# Designing a minibinder against an HTH HARE-type domain

The target is an HTH HARE-type domain-containing protein from Planctomycetota.

Target sequence: MKTTKKNTKKQTSKKQTAKKPQAAKNVPAEPAKKMSGLDAAAKVLAEAGEPMNAKAIVETALAKGYWATGGKTPQGTLHAAMSREIVAKQDKSRFRKAARGMFELNR

Starting binder: QRVSEERKEEFKERLFEFIDLAAEVFDVIDAKGLPDEYKDEFEELSDEKYDQFMEVTIESESGMDDEAMDQAFQDLEQALQILRDAYVEFQSQQ

Co-folded model of the target and the binder:
Amino acid sequence: MKTTKKNTKKQTSKKQTAKKPQAAKNVPAEPAKKMSGLDAAAKVLAEAGEPMNAKAIVETALAKGYWATGGKTPQGTLHAAMSREIVAKQDKSRFRKAARGMFELNR
Amino acid sequence: QRVSEERKEEFKERLFEFIDLAAEVFDVIDAKGLPDEYKDEFEELSDEKYDQFMEVTIESESGMDDEAMDQAFQDLEQALQILRDAYVEFQSQQ
């Protein structure tokens, strides 16, 4: 079970958002820490204070350095992740739909 | 008669499958380099269905009967099939 082969030099992070075991955990105290896509979306929405669509959320999170992805469809991934949380947690979700395609923090 | 907790959970699990499959269709559109119009049209369709099924999950907590839930399951199965067909079609392009 040695996975120390050249996994990082293939730039295969596209479409690898779901199969990688986490060998080393990030430390939340590090500056410029990359957070999960959902954590980044929550931060972007909190700072904006108004509803945003998934594309705008992704672009803002990337521009501010909250989220880094080698993937090719962060919009679809983020949209699905927020949608799943809304379905699963309903009133306890961090997110809610403000309008078709628009997400906001749920309070 | 009221919808059982088991049926409500089954519907949510199928809705998770819908959500995940929609993300895979987005992935295929991007991987094939299809025109942006494909993503725009697919997003409009998938988001409309998502809103419909999200309404079902809310109504099921407040008093949906079994007949309404049967119809909702049927609608969700049809939507899943539409996504499967789209996935296959887009994957065959280029």

Every structure and binding outcome here is a computed prediction, not a measurement.

## Round 1

Problem: The D27V and M54E variant is predicted to bind better than the starting design. Agree or disagree?

Solution: Disagree; it is predicted to bind worse, and its placement is uncertain. Binder Asp27 only grazes the target, while Met54 rests against target Ile86 and Val87. A charge beside those hydrophobic residues is plausibly costly, though either substitution could be responsible.

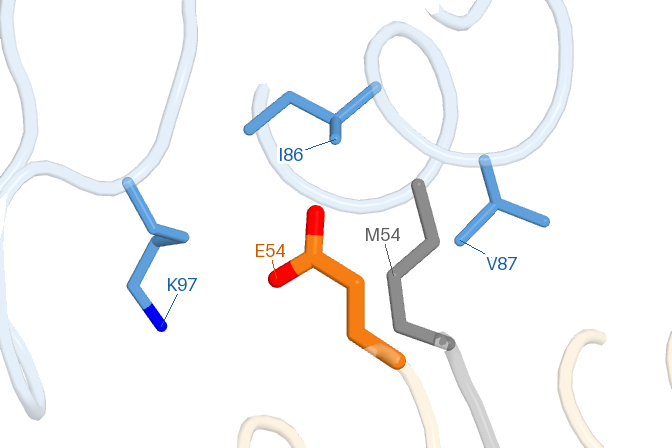
M54E near target Ile86, Val87 and Lys97, with the old side chain gray, the new one orange and target residues blue. These views use one predicted model apiece and draw its polar contacts as dashes; the description keeps to bonds found in a majority of the models.

## Round 2

Problem: If D30K were adopted, would it be worth keeping?

Solution: No, predicted binding declines, and no reliable pose emerges. Binder Asp30, in helix 1, lies close to target Lys72 and Thr73, so a lysine here may introduce charge repulsion.

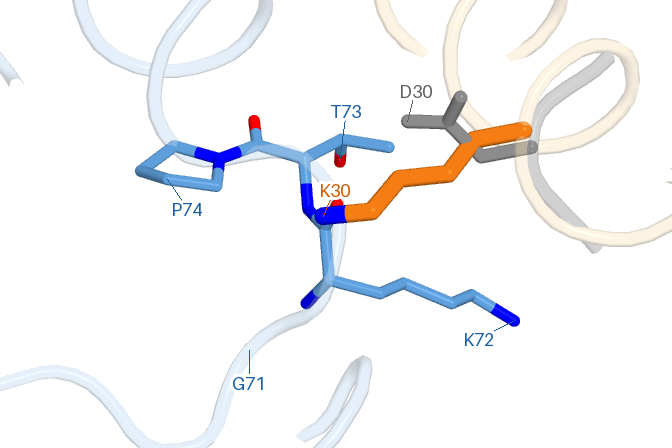
D30K laid onto the earlier pose, near target Gly71, Lys72, Thr73 and Pro74.

## Round 3

Problem: Would swapping the current lead for the F16R and E48P variant improve predicted binding?

Solution: No, it is a setback, with no dependable placement. Binder Phe16 lies against target Arg84 and Val87, and Glu48 against target Arg100. Arginine could repel Arg84 and proline could distort helix 2, but their effects cannot be separated.

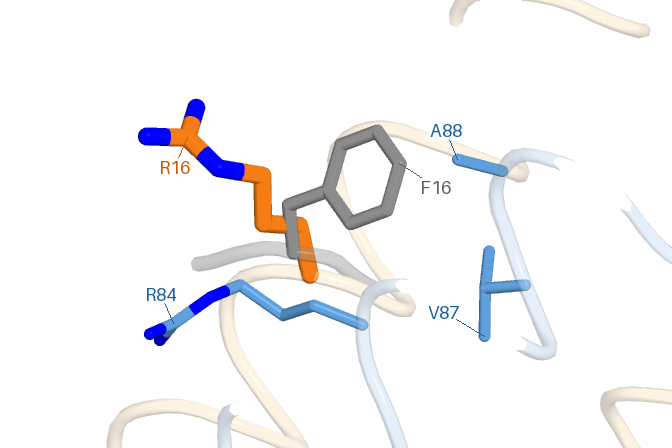
F16R beside target Arg84, Val87 and Ala88.

## Round 4

Problem: The D27W variant is predicted to outbind the current lead. Agree or disagree?

Solution: Disagree; it fares worse and has no well-defined pose. Binder Asp27 brushes target Lys72 and Thr73. As with valine earlier, losing the acid for a hydrophobic group may suit this polar edge poorly.

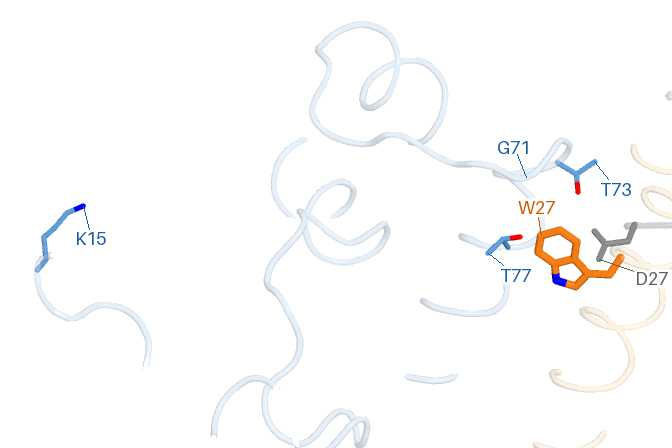
D27W near target Lys15, Gly71, Thr73 and Thr77.

## Round 5

Problem: If A23M were adopted, would it help?

Solution: No, predicted binding declines, and the placement becomes unreliable. Binder Ala23, in helix 1, faces target Gly76 and Ala80. Such small residues let helices approach closely, probably leaving too little room for methionine.

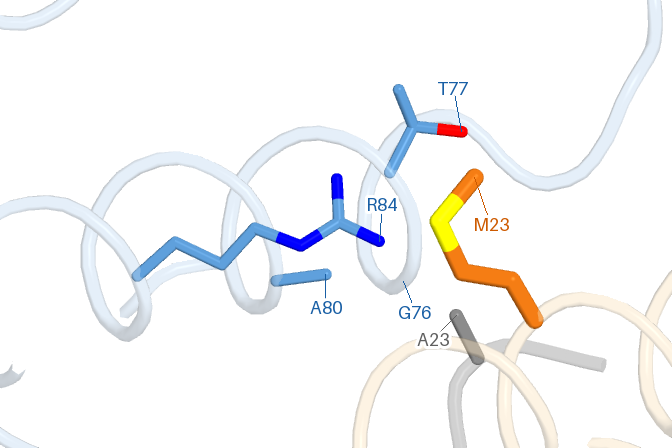
A23M facing target Gly76, Thr77, Ala80 and Arg84.

## Round 6

Problem: Would the I19E and E48D variant improve on the current lead?

Solution: No, it is a large predicted setback, without a trustworthy pose. Binder Ile19 nestles against target Ala80, Ser83 and Arg84, where glutamate would likely bury a charge. E48D only shortens the acid facing target Arg100, making I19E the likelier cause.

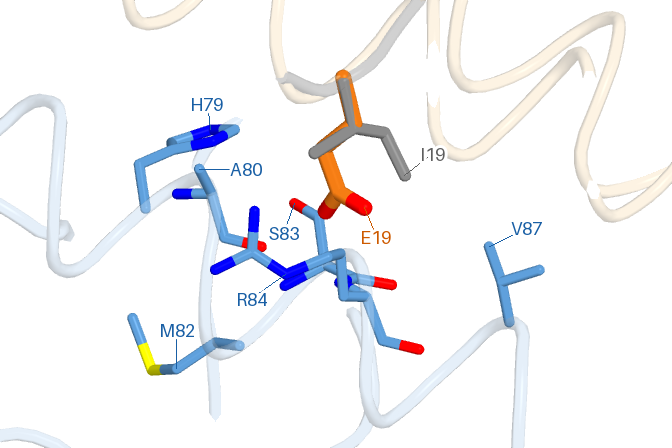
I19E laid onto the earlier pose, near target Ala80, Ser83 and Arg84.

## Round 7

Problem: The D20S, D27G and Y50F variant is predicted to bind better than the current lead. Agree or disagree?

Solution: Disagree; it is about equal and is set aside. Binder Ser20 replaces a salt bridge to target Arg84 with a hydrogen bond, and Gly27 skims target Thr73. Binder Phe50 keeps the tyrosine's packing but cannot hydrogen bond to target Ser83's backbone. That hydroxyl seems dispensable, unless the effects cancel.

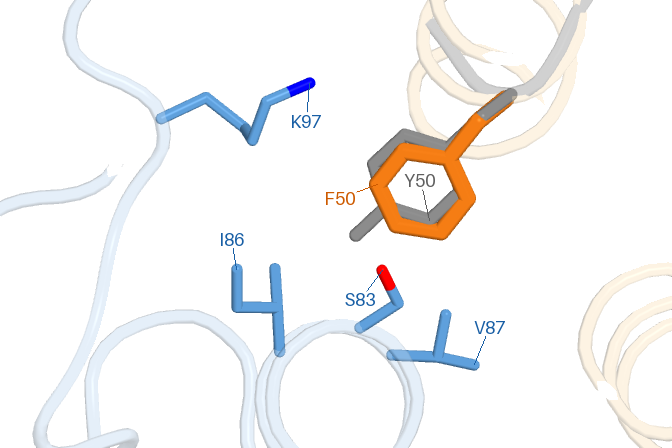
Y50F near target Ser83, Ile86, Val87 and Lys97, with the old binder laid onto the new pose.

## Round 8

Problem: If E48D and T57V were adopted, would they be worth keeping?

Solution: Yes, predicted binding improves, and this becomes the current lead. Binder Asp48 forms a salt bridge with target Arg100, which glutamate merely leaned on. Val57, with a methyl in place of threonine's hydroxyl, sits more snugly against target Gln90. Either could help, despite binder Phe26 leaving target Gly76.

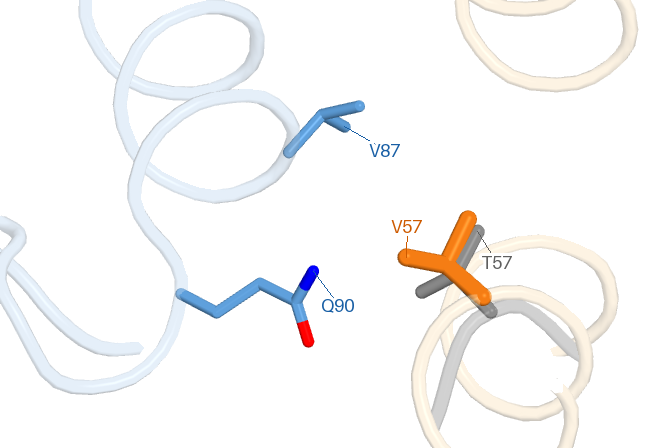
T57V beside target Val87 and Gln90.

## Round 9

Problem: Would swapping the current lead for the I58S variant improve predicted binding?

Solution: No, it is a lateral change and is not kept. Isoleucine and serine at this binder position both only graze target Gln90, suggesting that it contributes little.

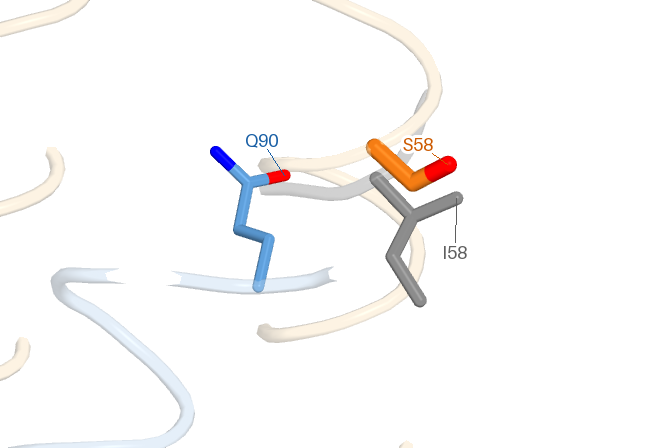
I58S near target Gln90.

## Round 10

Problem: The Y50H, M54W and E61D variant is predicted to outbind the current lead. Agree or disagree?

Solution: Disagree; it is far worse, and its pose is unresolved. Binder Tyr50 and Met54 cover the patch around target Val87, while Glu61 hardly reaches target Gln90. Tryptophan may crowd that patch and histidine may be too polar, but neither is tested alone.

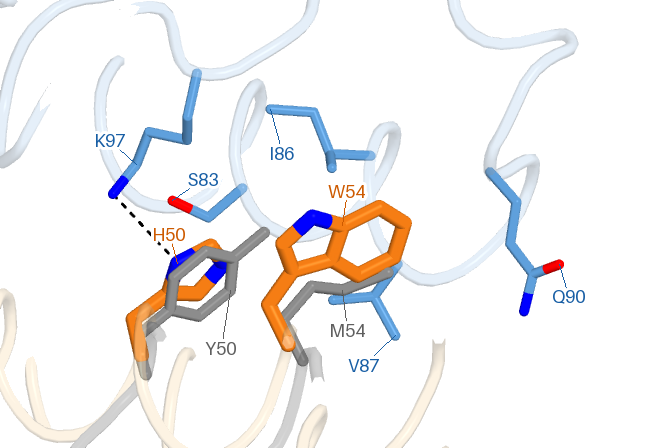
Y50H and M54W near target Ser83, Ile86, Val87 and Lys97.

## Round 11

Problem: If E43Q were adopted, would it be worth keeping?

Solution: Yes, predicted binding improves, and the variant takes the lead. Binder Glu43, in helix 2, has no stable target contact by this stage, whereas Gln43 lies against target His79 and hydrogen bonds to it. A neutral amide may be easier to bury than an acid. Binder Phe26 also regains target Gly76, and Asp47 meets target Gly101.

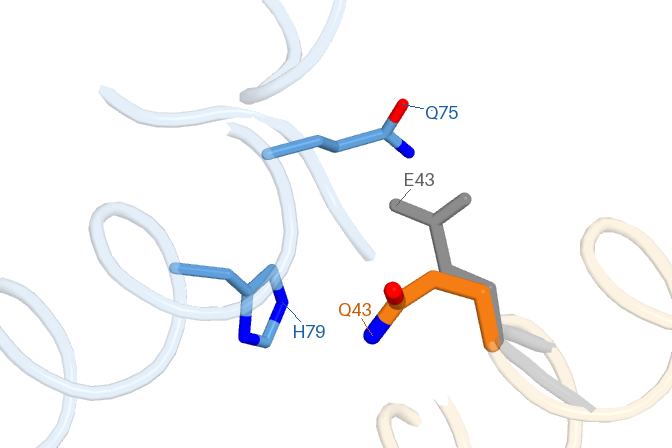
E43Q near target Gln75 and His79, with the old binder laid onto the new pose.

## Round 12

Problem: Would the E44D variant improve on the current lead?

Solution: No, predicted binding is about level, and the lead stays. Binder Glu44 forms a salt bridge with target Arg100, which the shorter aspartate scarcely reaches. A new bridge between binder Asp27 and target Lys72 may compensate.

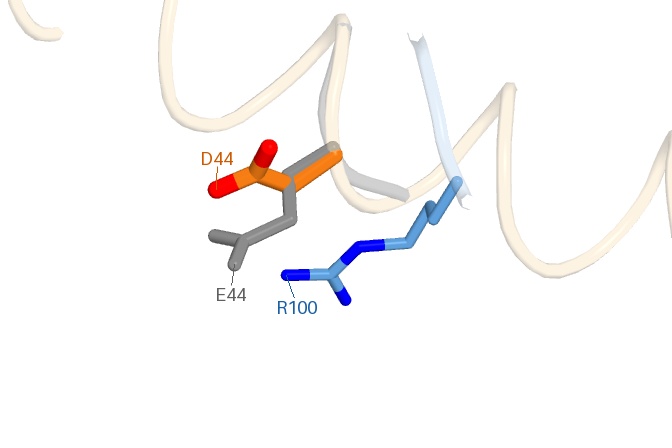
E44D near target Arg100, with the old binder laid onto the new pose.

## Round 13

Problem: The D27Y and M54F variant is predicted to bind better than the current lead. Agree or disagree?

Solution: Disagree; it is predicted to bind worse. Binder Tyr27 lies against target Lys72 and Thr73 but loses aspartate's hydrogen bond to Thr73. Binder Phe54 reaches target Ser83 and Lys97, while Tyr50 turns toward target His79, giving up Val87, Lys97 and its bond to Ser83. The neighboring rings may compete for space.

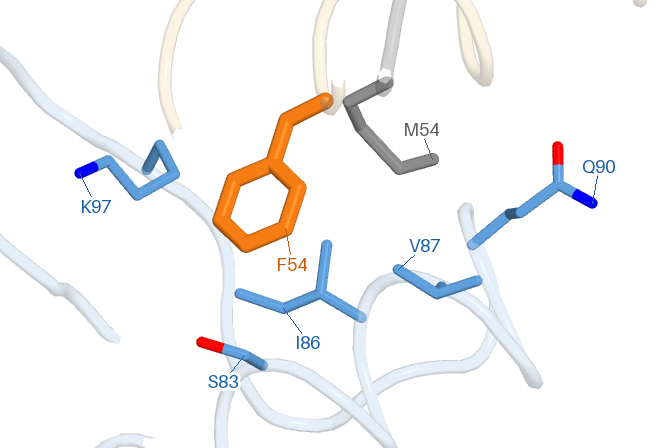
M54F near target Ser83, Ile86, Val87 and Lys97.

## Round 14

Problem: If G33N, K39A and Y50A were adopted, would they be worth keeping?

Solution: Yes, predicted binding improves, and all are carried forward. The pose shifts as Ala50 gives up tyrosine's hold around target Ser83. Binder Ala39 now meets target Lys72, and loop residue Asn33 brushes it. Binder Ile29 and Asp30 engage the target's Gly71–Thr73 loop, while Leu15 leaves target Val87 and Asp27 loses its bond to Thr73. Removing a bulky ring and a positive charge may permit this fit, though no substitution is isolated.

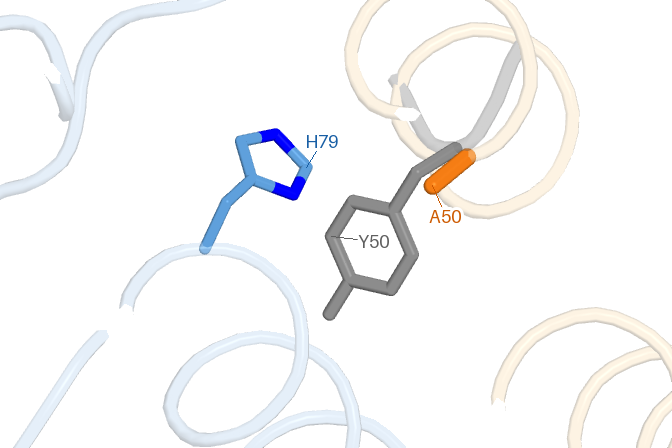
Y50A near target His79, with the old binder laid onto the new pose.

## Round 15

Problem: Would swapping the current lead for the L34S variant improve predicted binding?

Solution: No, it is a setback. Binder residue 34 keeps its backbone hydrogen bond to target Lys72, so leucine's side chain may matter mainly for supporting the binder's loop. Farther away, binder Glu55 loses a salt bridge to target Arg100, while Leu15 regains target Val87.

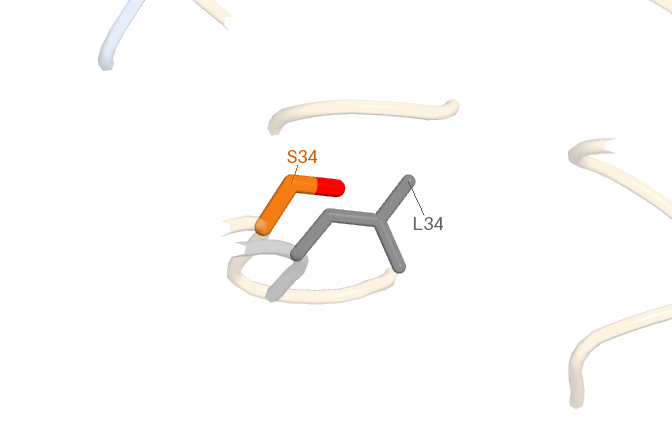
L34S, with no target residue close enough to be drawn.

## Round 16

Problem: The I29Y variant is predicted to outbind the current lead. Agree or disagree?

Solution: Disagree; it is far worse. Binder Ile29 fits against target Lys72 and Thr73, whereas tyrosine retains only Thr73, even as binder Asp30 gains hydrogen bonds there. The ring may be too bulky, although these contacts hardly explain so large a drop.

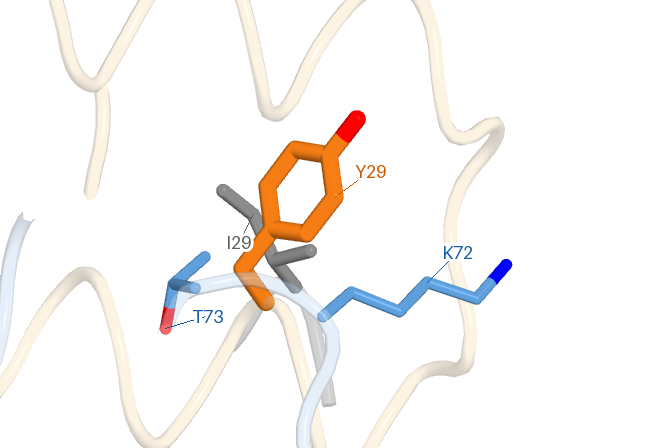
I29Y beside target Lys72 and Thr73.

## Round 17

Problem: If P35E, D47Y and D51H were adopted, would they help?

Solution: No, predicted binding falls sharply, and the pose becomes uncertain. Binder Asp47 hydrogen bonds to target Gln75, while Asp51 bonds to His79 and the Gly101 backbone and forms a salt bridge with Lys97. Replacing both acids probably dismantles this network, though losing Pro35 could also unsettle the binder's loop.

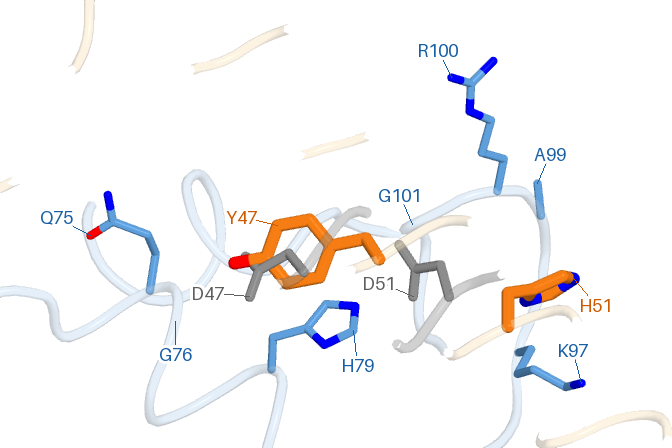
D47Y and D51H near target Gln75, His79, Lys97 and Gly101.

## Round 18

Problem: Would the L34A and E44L variant improve on the current lead?

Solution: No, it is a predicted setback. Binder Ala34 keeps the backbone bond to target Lys72, and Asn33 adds a hydrogen bond there, but Leu44 cannot make glutamate's bond to target Gln75. That loss may matter, as may shrinking Leu34, which is also unfavorable with serine.

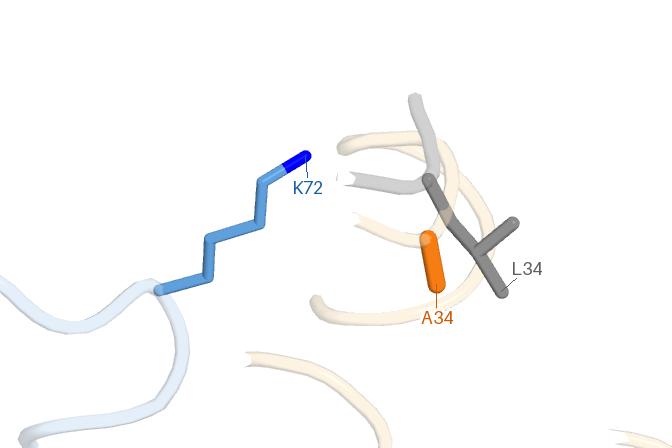
L34A near target Lys72.

## Round 19

Problem: The L15F variant is predicted to bind better than the current lead. Agree or disagree?

Solution: Agree; it is predicted to bind better and is kept. Binder Leu15, in helix 1, hardly reaches target Val87, but phenylalanine rests on both Val87 and Ser83, plausibly filling space vacated by Tyr50. Binder Val57 also gains contact with target Val87, and Asp51 with target Arg100.

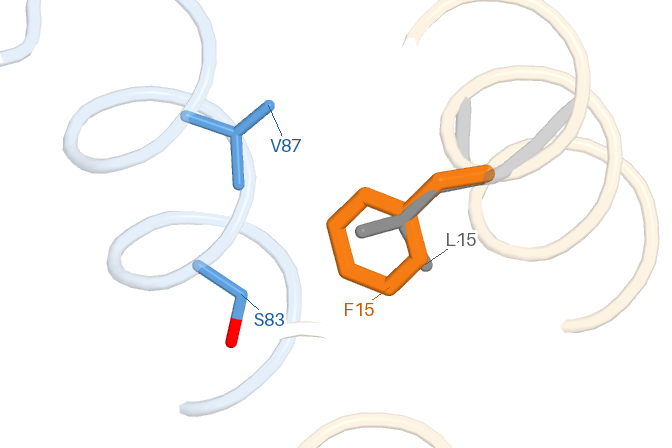
L15F beside target Ser83 and Val87, with the old binder laid onto the new pose.

## The overall best design

The best design carries L15F, G33N, K39A, E43Q, E48D, Y50A and T57V. It is predicted to bind far better than the start, with a confidently modelled interface.

Final binder: QRVSEERKEEFKERFFEFIDLAAEVFDVIDAKNLPDEYADEFQELSDDKADQFMEVVIESESGMDDEAMDQAFQDLEQALQILRDAYVEFQSQQ

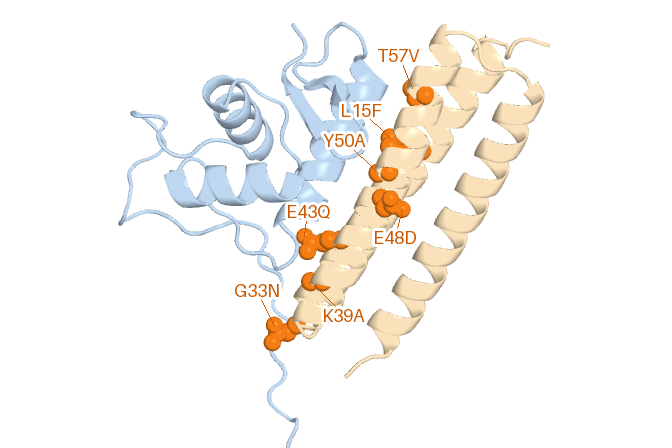
The final complex, with the target pale blue, the binder pale orange and side chains that differ from the start as orange spheres.

## What this target wants from a binder

The predictions favor hydrophobic cover over the target helix from Ala80 to Ala88, supplied by binder Phe15, Phe16, Ile19, Met54 and Val57. They also favor a small residue at binder position 23 and, in the final pose, alanine at 50 alongside the ring at 15.

Around that patch, acids suit the target's positive charges: binder Asp20 pairs with Arg84, Asp36 with Lys72, Asp51 with Lys97, and Asp48 and Glu55 with Arg100. Binder Glu44 and Asp47 hydrogen bond to target Gln75, while neutral Gln43 reaches the backbone of Gln75 and Gly76. By the target's Lys72 loop, the models favor binder Ile29, Asp30, Ala39 and a full-sized leucine at 34.

The predictions disfavor lysine at binder position 30, bulk at 23 and large rings at 27 or 29. Less certainly, because the substitutions come in groups, they argue against charges at 16, 19 or 54, aromatics at 54, proline in helix 2, and removing the acids at 47 and 51.